Scientist: An arginine sits beside a leucine on a strand of our target, a head-tail adaptor protein, where a nanobody is modelled to bind.

The target sequence: MNLVFLDPGKLTARLELEMRTEMPDGQGGALESWAVLRSLWAAIEPVSEAFHERASAEGVTITHRVWLTWRSDIAAGMRFRKGRRILGIRTAMDPDETRRFIVCRCEEESL

The starting nanobody: QVQLQESGGGLVQAGGSLRLSCTTSGFTSSFGTTNWFRQAPGEEREFVGAIDLVSGSTDYADSVKGRFTISRDNAKNTFYLQMNSLKTEDTAVYYCARQRLDSSGYIYLVWGQGTQVTVSS

Computed backbone of the complex, before any changes:
Amino acid sequence: MNLVFLDPGKLTARLELEMRTEMPDGQGGALESWAVLRSLWAAIEPVSEAFHERASAEGVTITHRVWLTWRSDIAAGMRFRKGRRILGIRTAMDPDETRRFIVCRCEEESL
Amino acid sequence: QVQLQESGGGLVQAGGSLRLSCTTSGFTSSFGTTNWFRQAPGEEREFVGAIDLVSGSTDYADSVKGRFTISRDNAKNTFYLQMNSLKTEDTAVYYCARQRLDSSGYIYLVWGQGTQVTVSS
Repeated sequence: MNLVFLDPGKLTARLELEMRTEMPDGQGGALESWAVLRSLWAAIEPVSEAFHERASAEGVTITHRVWLTWRSDIAAGMRFRKGRRILGIRTAMDPDETRRFIVCRCEEESL
Repeated sequence: QVQLQESGGGLVQAGGSLRLSCTTSGFTSSFGTTNWFRQAPGEEREFVGAIDLVSGSTDYADSVKGRFTISRDNAKNTFYLQMNSLKTEDTAVYYCARQRLDSSGYIYLVWGQGTQVTVSS
């Protein structure tokens, strides 16, 4: 994508942003779970084979780019949920360093 | 080592106001958000609002927009939730939560202990 501008009208997907959390188990340990931080509007862009990231040590596993208005609370290790679909966030970056947008490179979990 | 501690909960009549505080310590990162959640009995924790630690922008759940305001005092490492025009459905345990990066590079949401808010009619 050559364009750094994203039309806000293209943010039509409602996603839940989720994050790992630890909950006390009552015995001095902790249980891991996923907490919904908030719902967000986003643009979901499927990634064709020709645009896959080649620098990944795990090979080509990015299935989608997810575009949002800029925020500082999104990082690798979080995930988006849309219904039963889970999009794990592998990278999150400001594509033009203007703090207008953030682009998340995601891997969708398969069955 | 990291800690969040909520305070300021209590009993209040509907239409009233409360201000909750979240004092944080041990966090070394300034990225992410400080978040407020609440949990009523028998329900899952739900998002209330957040303040972005970099931009200062705030975001709120639709159910509290216009009634609740988040602010911070950087000198005290303290975040506030000002709750106005309280309704009985606002009754819950209120939690603050913040991102923490562990030594393995994973990012986790860390919670405080919670403070009870009870709104009576």

Colleague: Every structure and outcome here is predicted, and none is measured. Numbering runs sequentially along each chain, without an antibody scheme.

Scientist: What's the verdict on glutamate in place of the binder's Asp59 in CDR2, with leucine in place of Tyr108 in CDR3?

Colleague: Favorable: much stronger predicted binding, making this the current lead. Glu59 keeps aspartate's salt bridge to target Arg38 and adds target Arg71, plausibly through longer reach. Leu108 rests against target Arg20 and Glu22, as tyrosine did. Binder Gln99 gains a hydrogen bond to target Asp73's backbone, while some bonds to target Ser72 disappear. Neither edit can be credited alone.

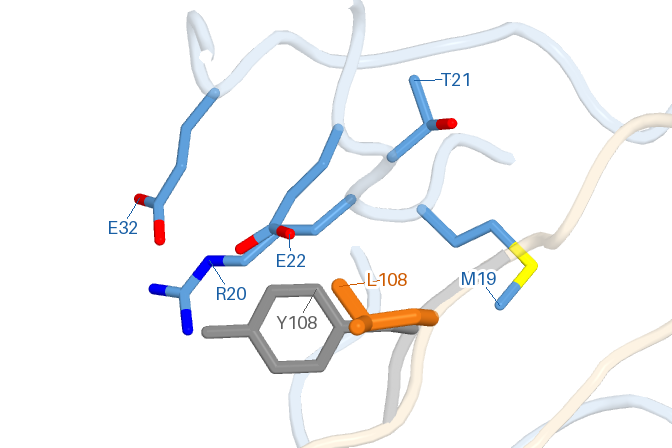
Leucine in place of Tyr108, with the old side chain gray, the new orange, and target residues including Arg20 and Glu22 blue. In every panel, a dashed line is a polar contact in that particular model; the discussion ignores those that don't recur across predictions.

Scientist: Does glutamine in place of Phe31, in CDR1, make a poorer binder?

Colleague: No, an equivalent one is predicted, so the lead stands. Both side chains only graze target Ser72, which may explain the tolerance.

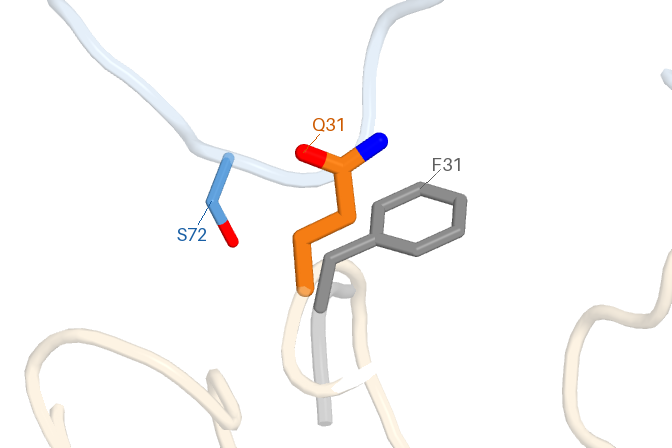
Glutamine in place of Phe31, with target Ser72.

Scientist: Do serine in place of Asn35 in CDR1 and arginine in place of Gln99 in CDR3 enhance binding?

Colleague: No, they sharply reduce predicted binding, leaving no reliable pose. In the lead, Asn35 hydrogen-bonds to target Arg38, and Gln99 meets target Met19 and Asp73. Serine may be too short, or arginine too large.

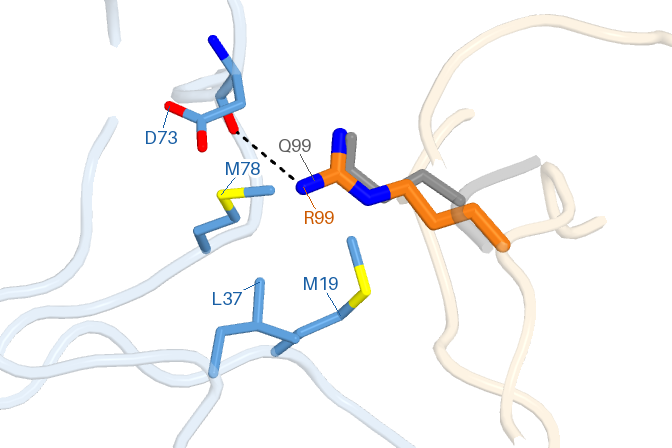
Arginine in place of Gln99, with target Met19, Leu37 and Asp73.

Scientist: Should leucine in place of Asp52 in CDR2, with lysine in place of Gln99, increase affinity?

Colleague: No, a large decrease is expected, and the binder's placement becomes uncertain. Leucine cannot make Asp52's hydrogen bond to target Ser72, and lysine would bring charge beside the target's nonpolar Met19. Either could be responsible.

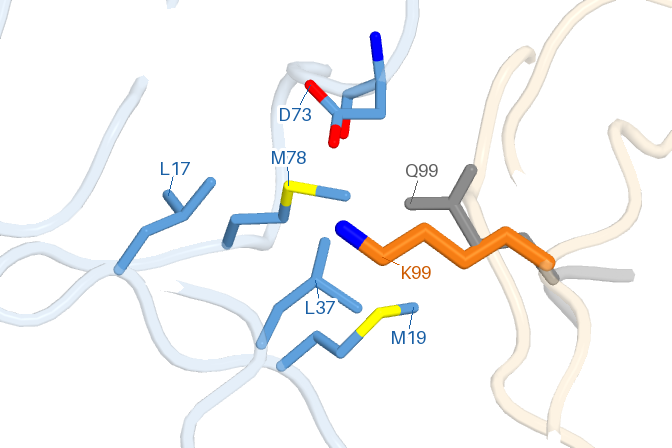
Lysine in place of Gln99, overlaid on the lead's pose, with target Met19 and Asp73.

Scientist: With asparagine in place of Leu109, in CDR3, how does the binder compare?

Colleague: It is predicted to bind far worse, with no dependable pose. Leu109 nestles against target Met19, Thr21 and Leu37 while its backbone pairs with target Arg20. A polar amide probably suits that largely greasy patch poorly.

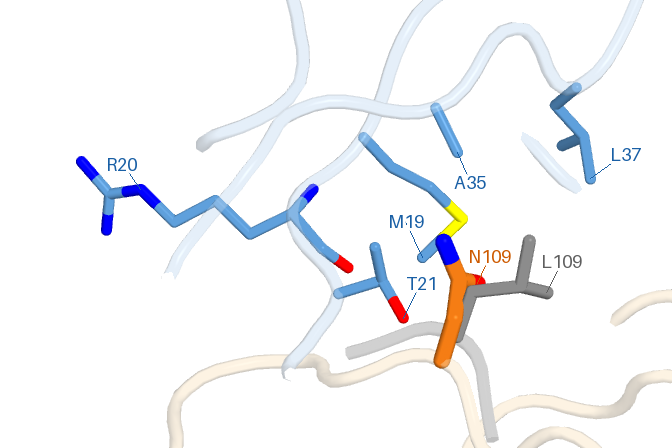
Asparagine in place of Leu109, overlaid on the lead's pose, with target Met19 and Leu37.

Scientist: What's the verdict on leucine in place of Ala50, in CDR2?

Colleague: Unfavorable: much weaker predicted binding, and no clear docking arrangement. Alanine just brushes target Arg38, so a larger side chain may crowd that arginine and its binder partners.

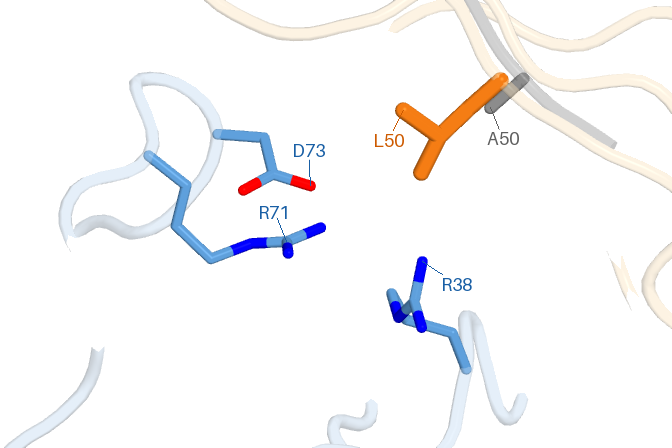
Leucine in place of Ala50, with target Arg38, Arg71 and Asp73.

Scientist: Do leucine in place of Phe31 and tyrosine in place of Asn35 make a poorer binder?

Colleague: Yes, a poorer one is predicted. Leu31 has no lasting target contact, and Tyr35 trades the hydrogen bond to target Arg38 for packing against target Leu37. Binder Glu59 also ends up near the like-charged target Asp73. The lost bond may matter, though this round doesn't isolate it.

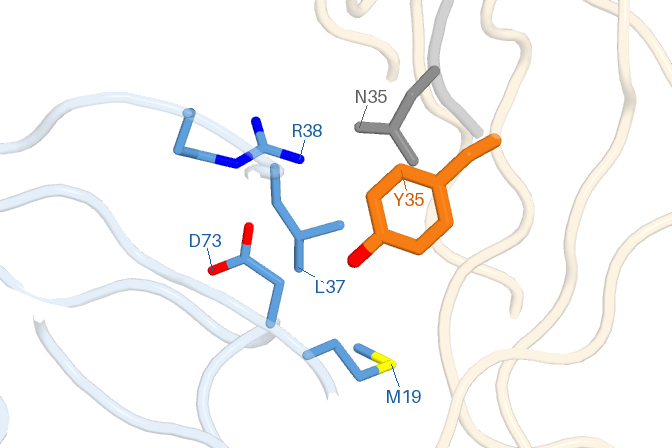
Tyrosine in place of Asn35, with target Leu37 and Arg38.

Scientist: Do tyrosine in place of Asp52 and valine in place of Leu109 enhance binding?

Colleague: No, modelled binding falls steeply, and no pose is convincing. Valine is nonpolar but may not reach across target Met19 and Leu37, while tyrosine may not fit where aspartate bonds to target Ser72.

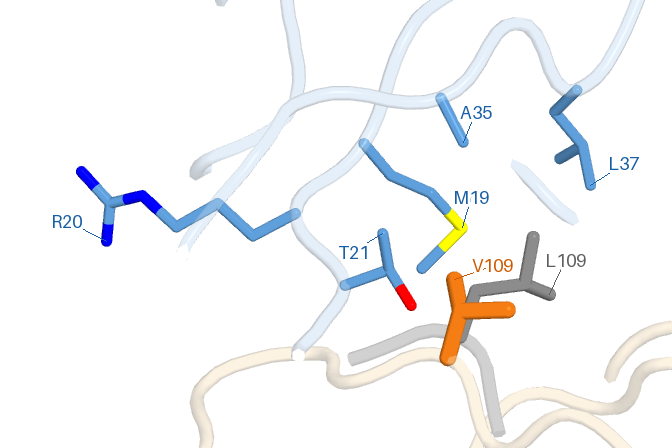
Valine in place of Leu109, overlaid on the lead's pose, with target Met19 and Leu37.

Scientist: Should proline in place of Asn35 and arginine in place of Glu59 increase affinity?

Colleague: No, a large decrease is expected, with the pose unresolved. Arginine would presumably repel target Arg38 and Arg71, which glutamate attracts. Proline removes the amide that bonds to that same Arg38 and may distort the binder's backbone.

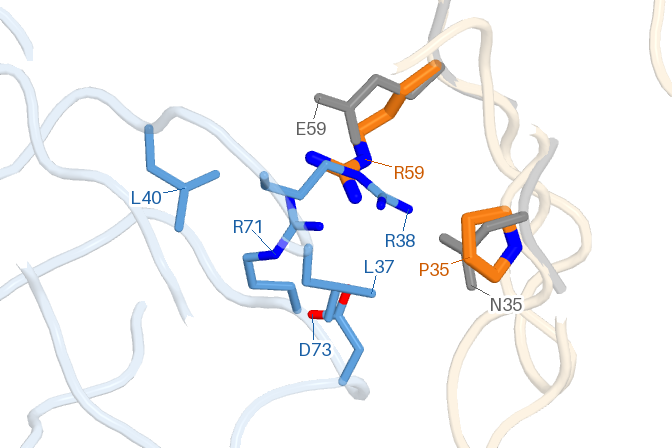
Proline in place of Asn35 and arginine in place of Glu59, overlaid on the lead's pose, with target Arg38 and Arg71.

Scientist: With lysine in place of Gly32 in CDR1 and tyrosine in place of Leu109, how does it compare?

Colleague: It is predicted to bind far worse, without a trustworthy pose. Gly32 only skims target Asp73, but its loop may not accommodate lysine. Tyrosine may also overfill leucine's spot against target Met19 and Leu37.

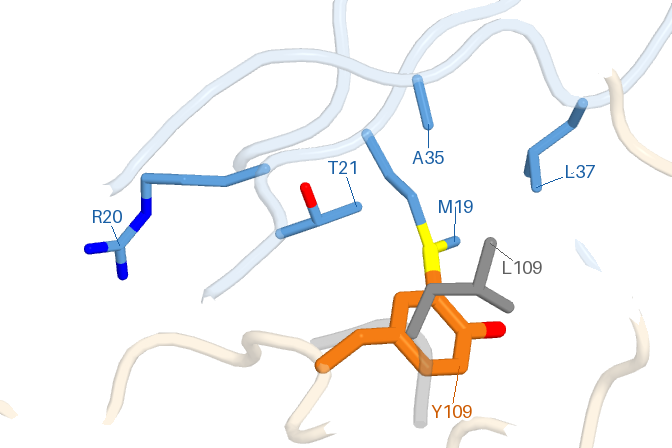
Tyrosine in place of Leu109, with target Met19, Thr21 and Leu37.

Scientist: What's the verdict on tyrosine in place of Val54 in CDR2, with serine in place of Tyr106 in CDR3?

Colleague: Favorable: stronger predicted binding, and both edits join the current lead. Position 54 has no consistent target contact before or after, and Ser106 loses tyrosine's faint touch on target Arg20. The contacts don't explain this gain.

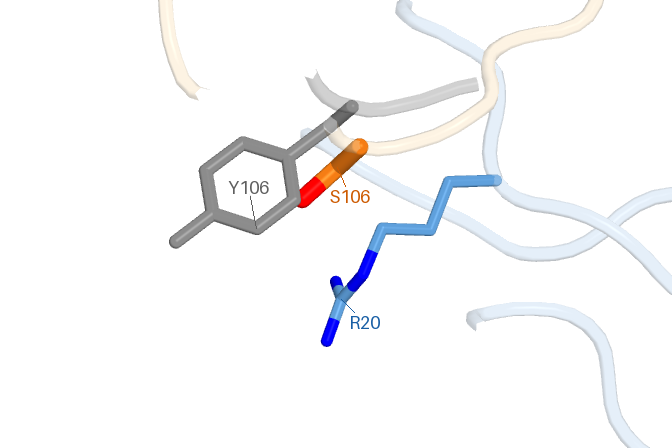
Serine in place of Tyr106, with target Arg20.

Scientist: Does proline in place of Ile107, in CDR3, make a poorer binder?

Colleague: No, a better one is predicted, and it becomes the current lead. Isoleucine lies against target Met19 and Gly77, whereas proline covers target Ala76, Gly77 and Met78. Binder Gln99 also gains packing against target Leu37. The compact ring may fit those small residues closely and stiffen CDR3.

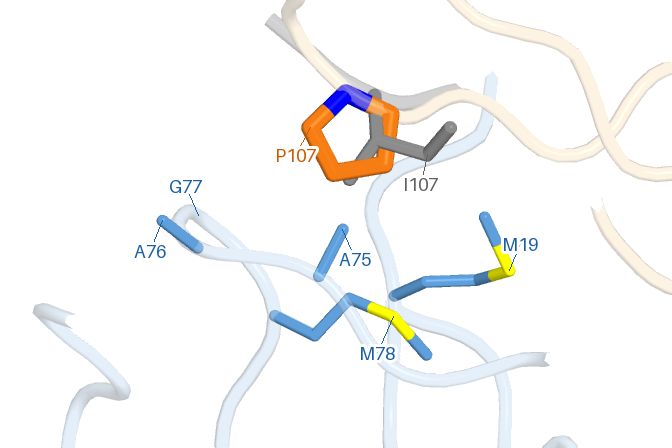
Proline in place of Ile107, with target Ala76, Gly77 and Met78.

Scientist: Do methionine in place of Phe31 and asparagine in place of Thr33, both in CDR1, enhance binding?

Colleague: No, predicted binding is about the same, so neither is kept. In this lead, Phe31 leans on target Asp73, Ile74 and Ala75, contacts that methionine loses. Asn33 hydrogen-bonds to target Asp73, where threonine packs. Gains and losses may cancel.

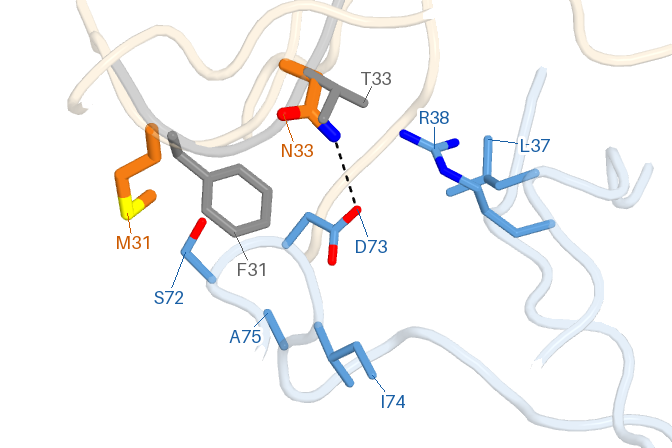
Methionine in place of Phe31 and asparagine in place of Thr33, with target Asp73, Ile74 and Ala75.

Scientist: Should tryptophan in place of both Glu59 and Leu109 increase affinity?

Colleague: No, a large decrease is expected, with no settled pose. Trp59 cannot form the salt bridges to target Arg38 and Arg71, and Trp109 may be too bulky beside target Met19 and Leu37.

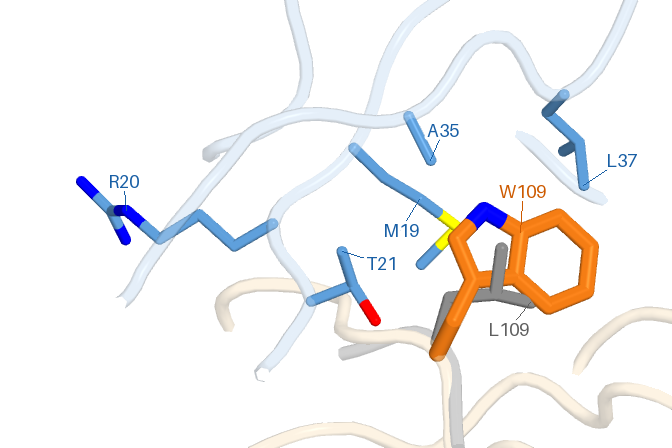
Tryptophan in place of Leu109, overlaid on the lead's pose, with target Met19 and Leu37.

Scientist: With histidine in place of Thr33 and tyrosine in place of Glu59, how does it compare?

Colleague: It is predicted to bind far worse. His33 keeps threonine's packing and adds hydrogen bonds to target Arg38 and Asp73, but Tyr59 no longer holds the target. Losing glutamate's salt bridges plausibly outweighs the new bonds, though histidine could share the blame.

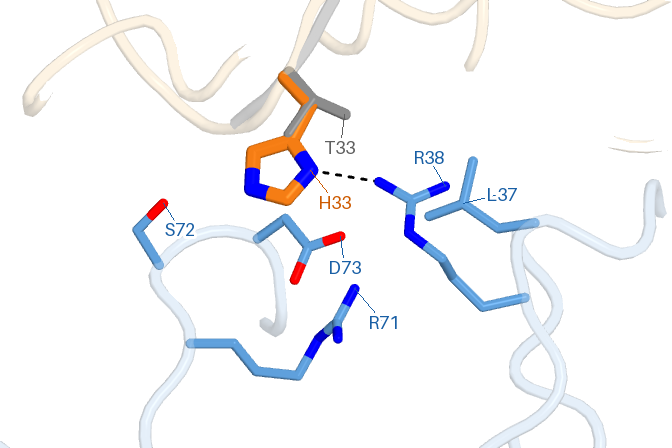
Histidine in place of Thr33, with target Arg38 and Asp73.

Scientist: What's the verdict on arginine in place of Leu101, in CDR3?

Colleague: Indifferent: no real change in predicted binding, so leucine stays. It has no persistent target contact, and arginine scarcely reaches target Ala75, suggesting a peripheral position.

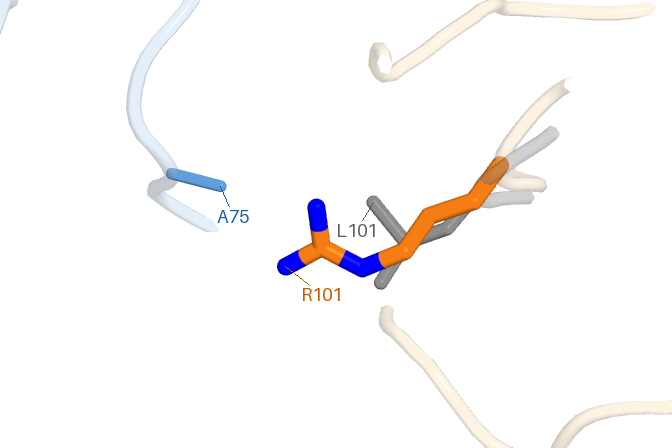
Arginine in place of Leu101, with target Ala75.

Scientist: Which design ranks best overall?

Colleague: The one carrying Tyr54, Glu59, Ser106, Pro107 and Leu108. Its interface is confidently modelled, and it is predicted to bind far better than the start.

Its sequence: QVQLQESGGGLVQAGGSLRLSCTTSGFTSSFGTTNWFRQAPGEEREFVGAIDLYSGSTEYADSVKGRFTISRDNAKNTFYLQMNSLKTEDTAVYYCARQRLDSSGSPLLVWGQGTQVTVSS

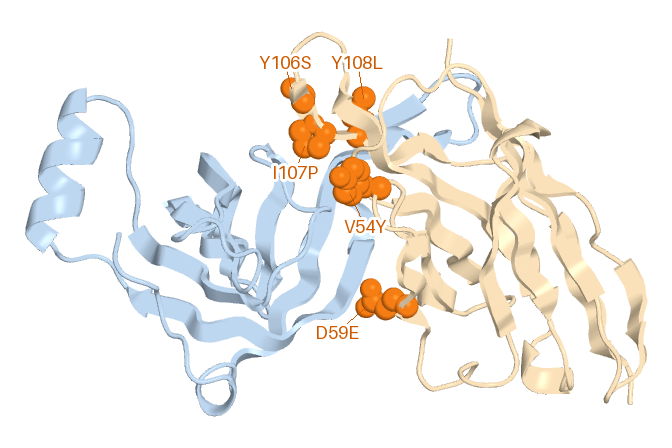
The final complex, with the target pale blue, the binder pale orange, and side chains that differ from the start as orange spheres.

Scientist: So what does this target want from a binder?

Colleague: The predictions favor an acidic side chain at binder position 59 that reaches target Arg38 and Arg71, with Asn35 and a small Ala50 nearby on the binder. They favor leucine at 109 against target Met19 and Leu37, and proline at 107 against target Ala76 through Met78. Binder Asp52 and Gln99 supply hydrogen bonds to the target loop at Ser72 and Asp73.

The clearest things to avoid are a polar amide at binder position 109 and bulk at 50. Paired edits also caution against resizing 109, losing the acid at 52 or 59, replacing Asn35, or putting positive charge at 99. Positions 31 and 101 appear more tolerant.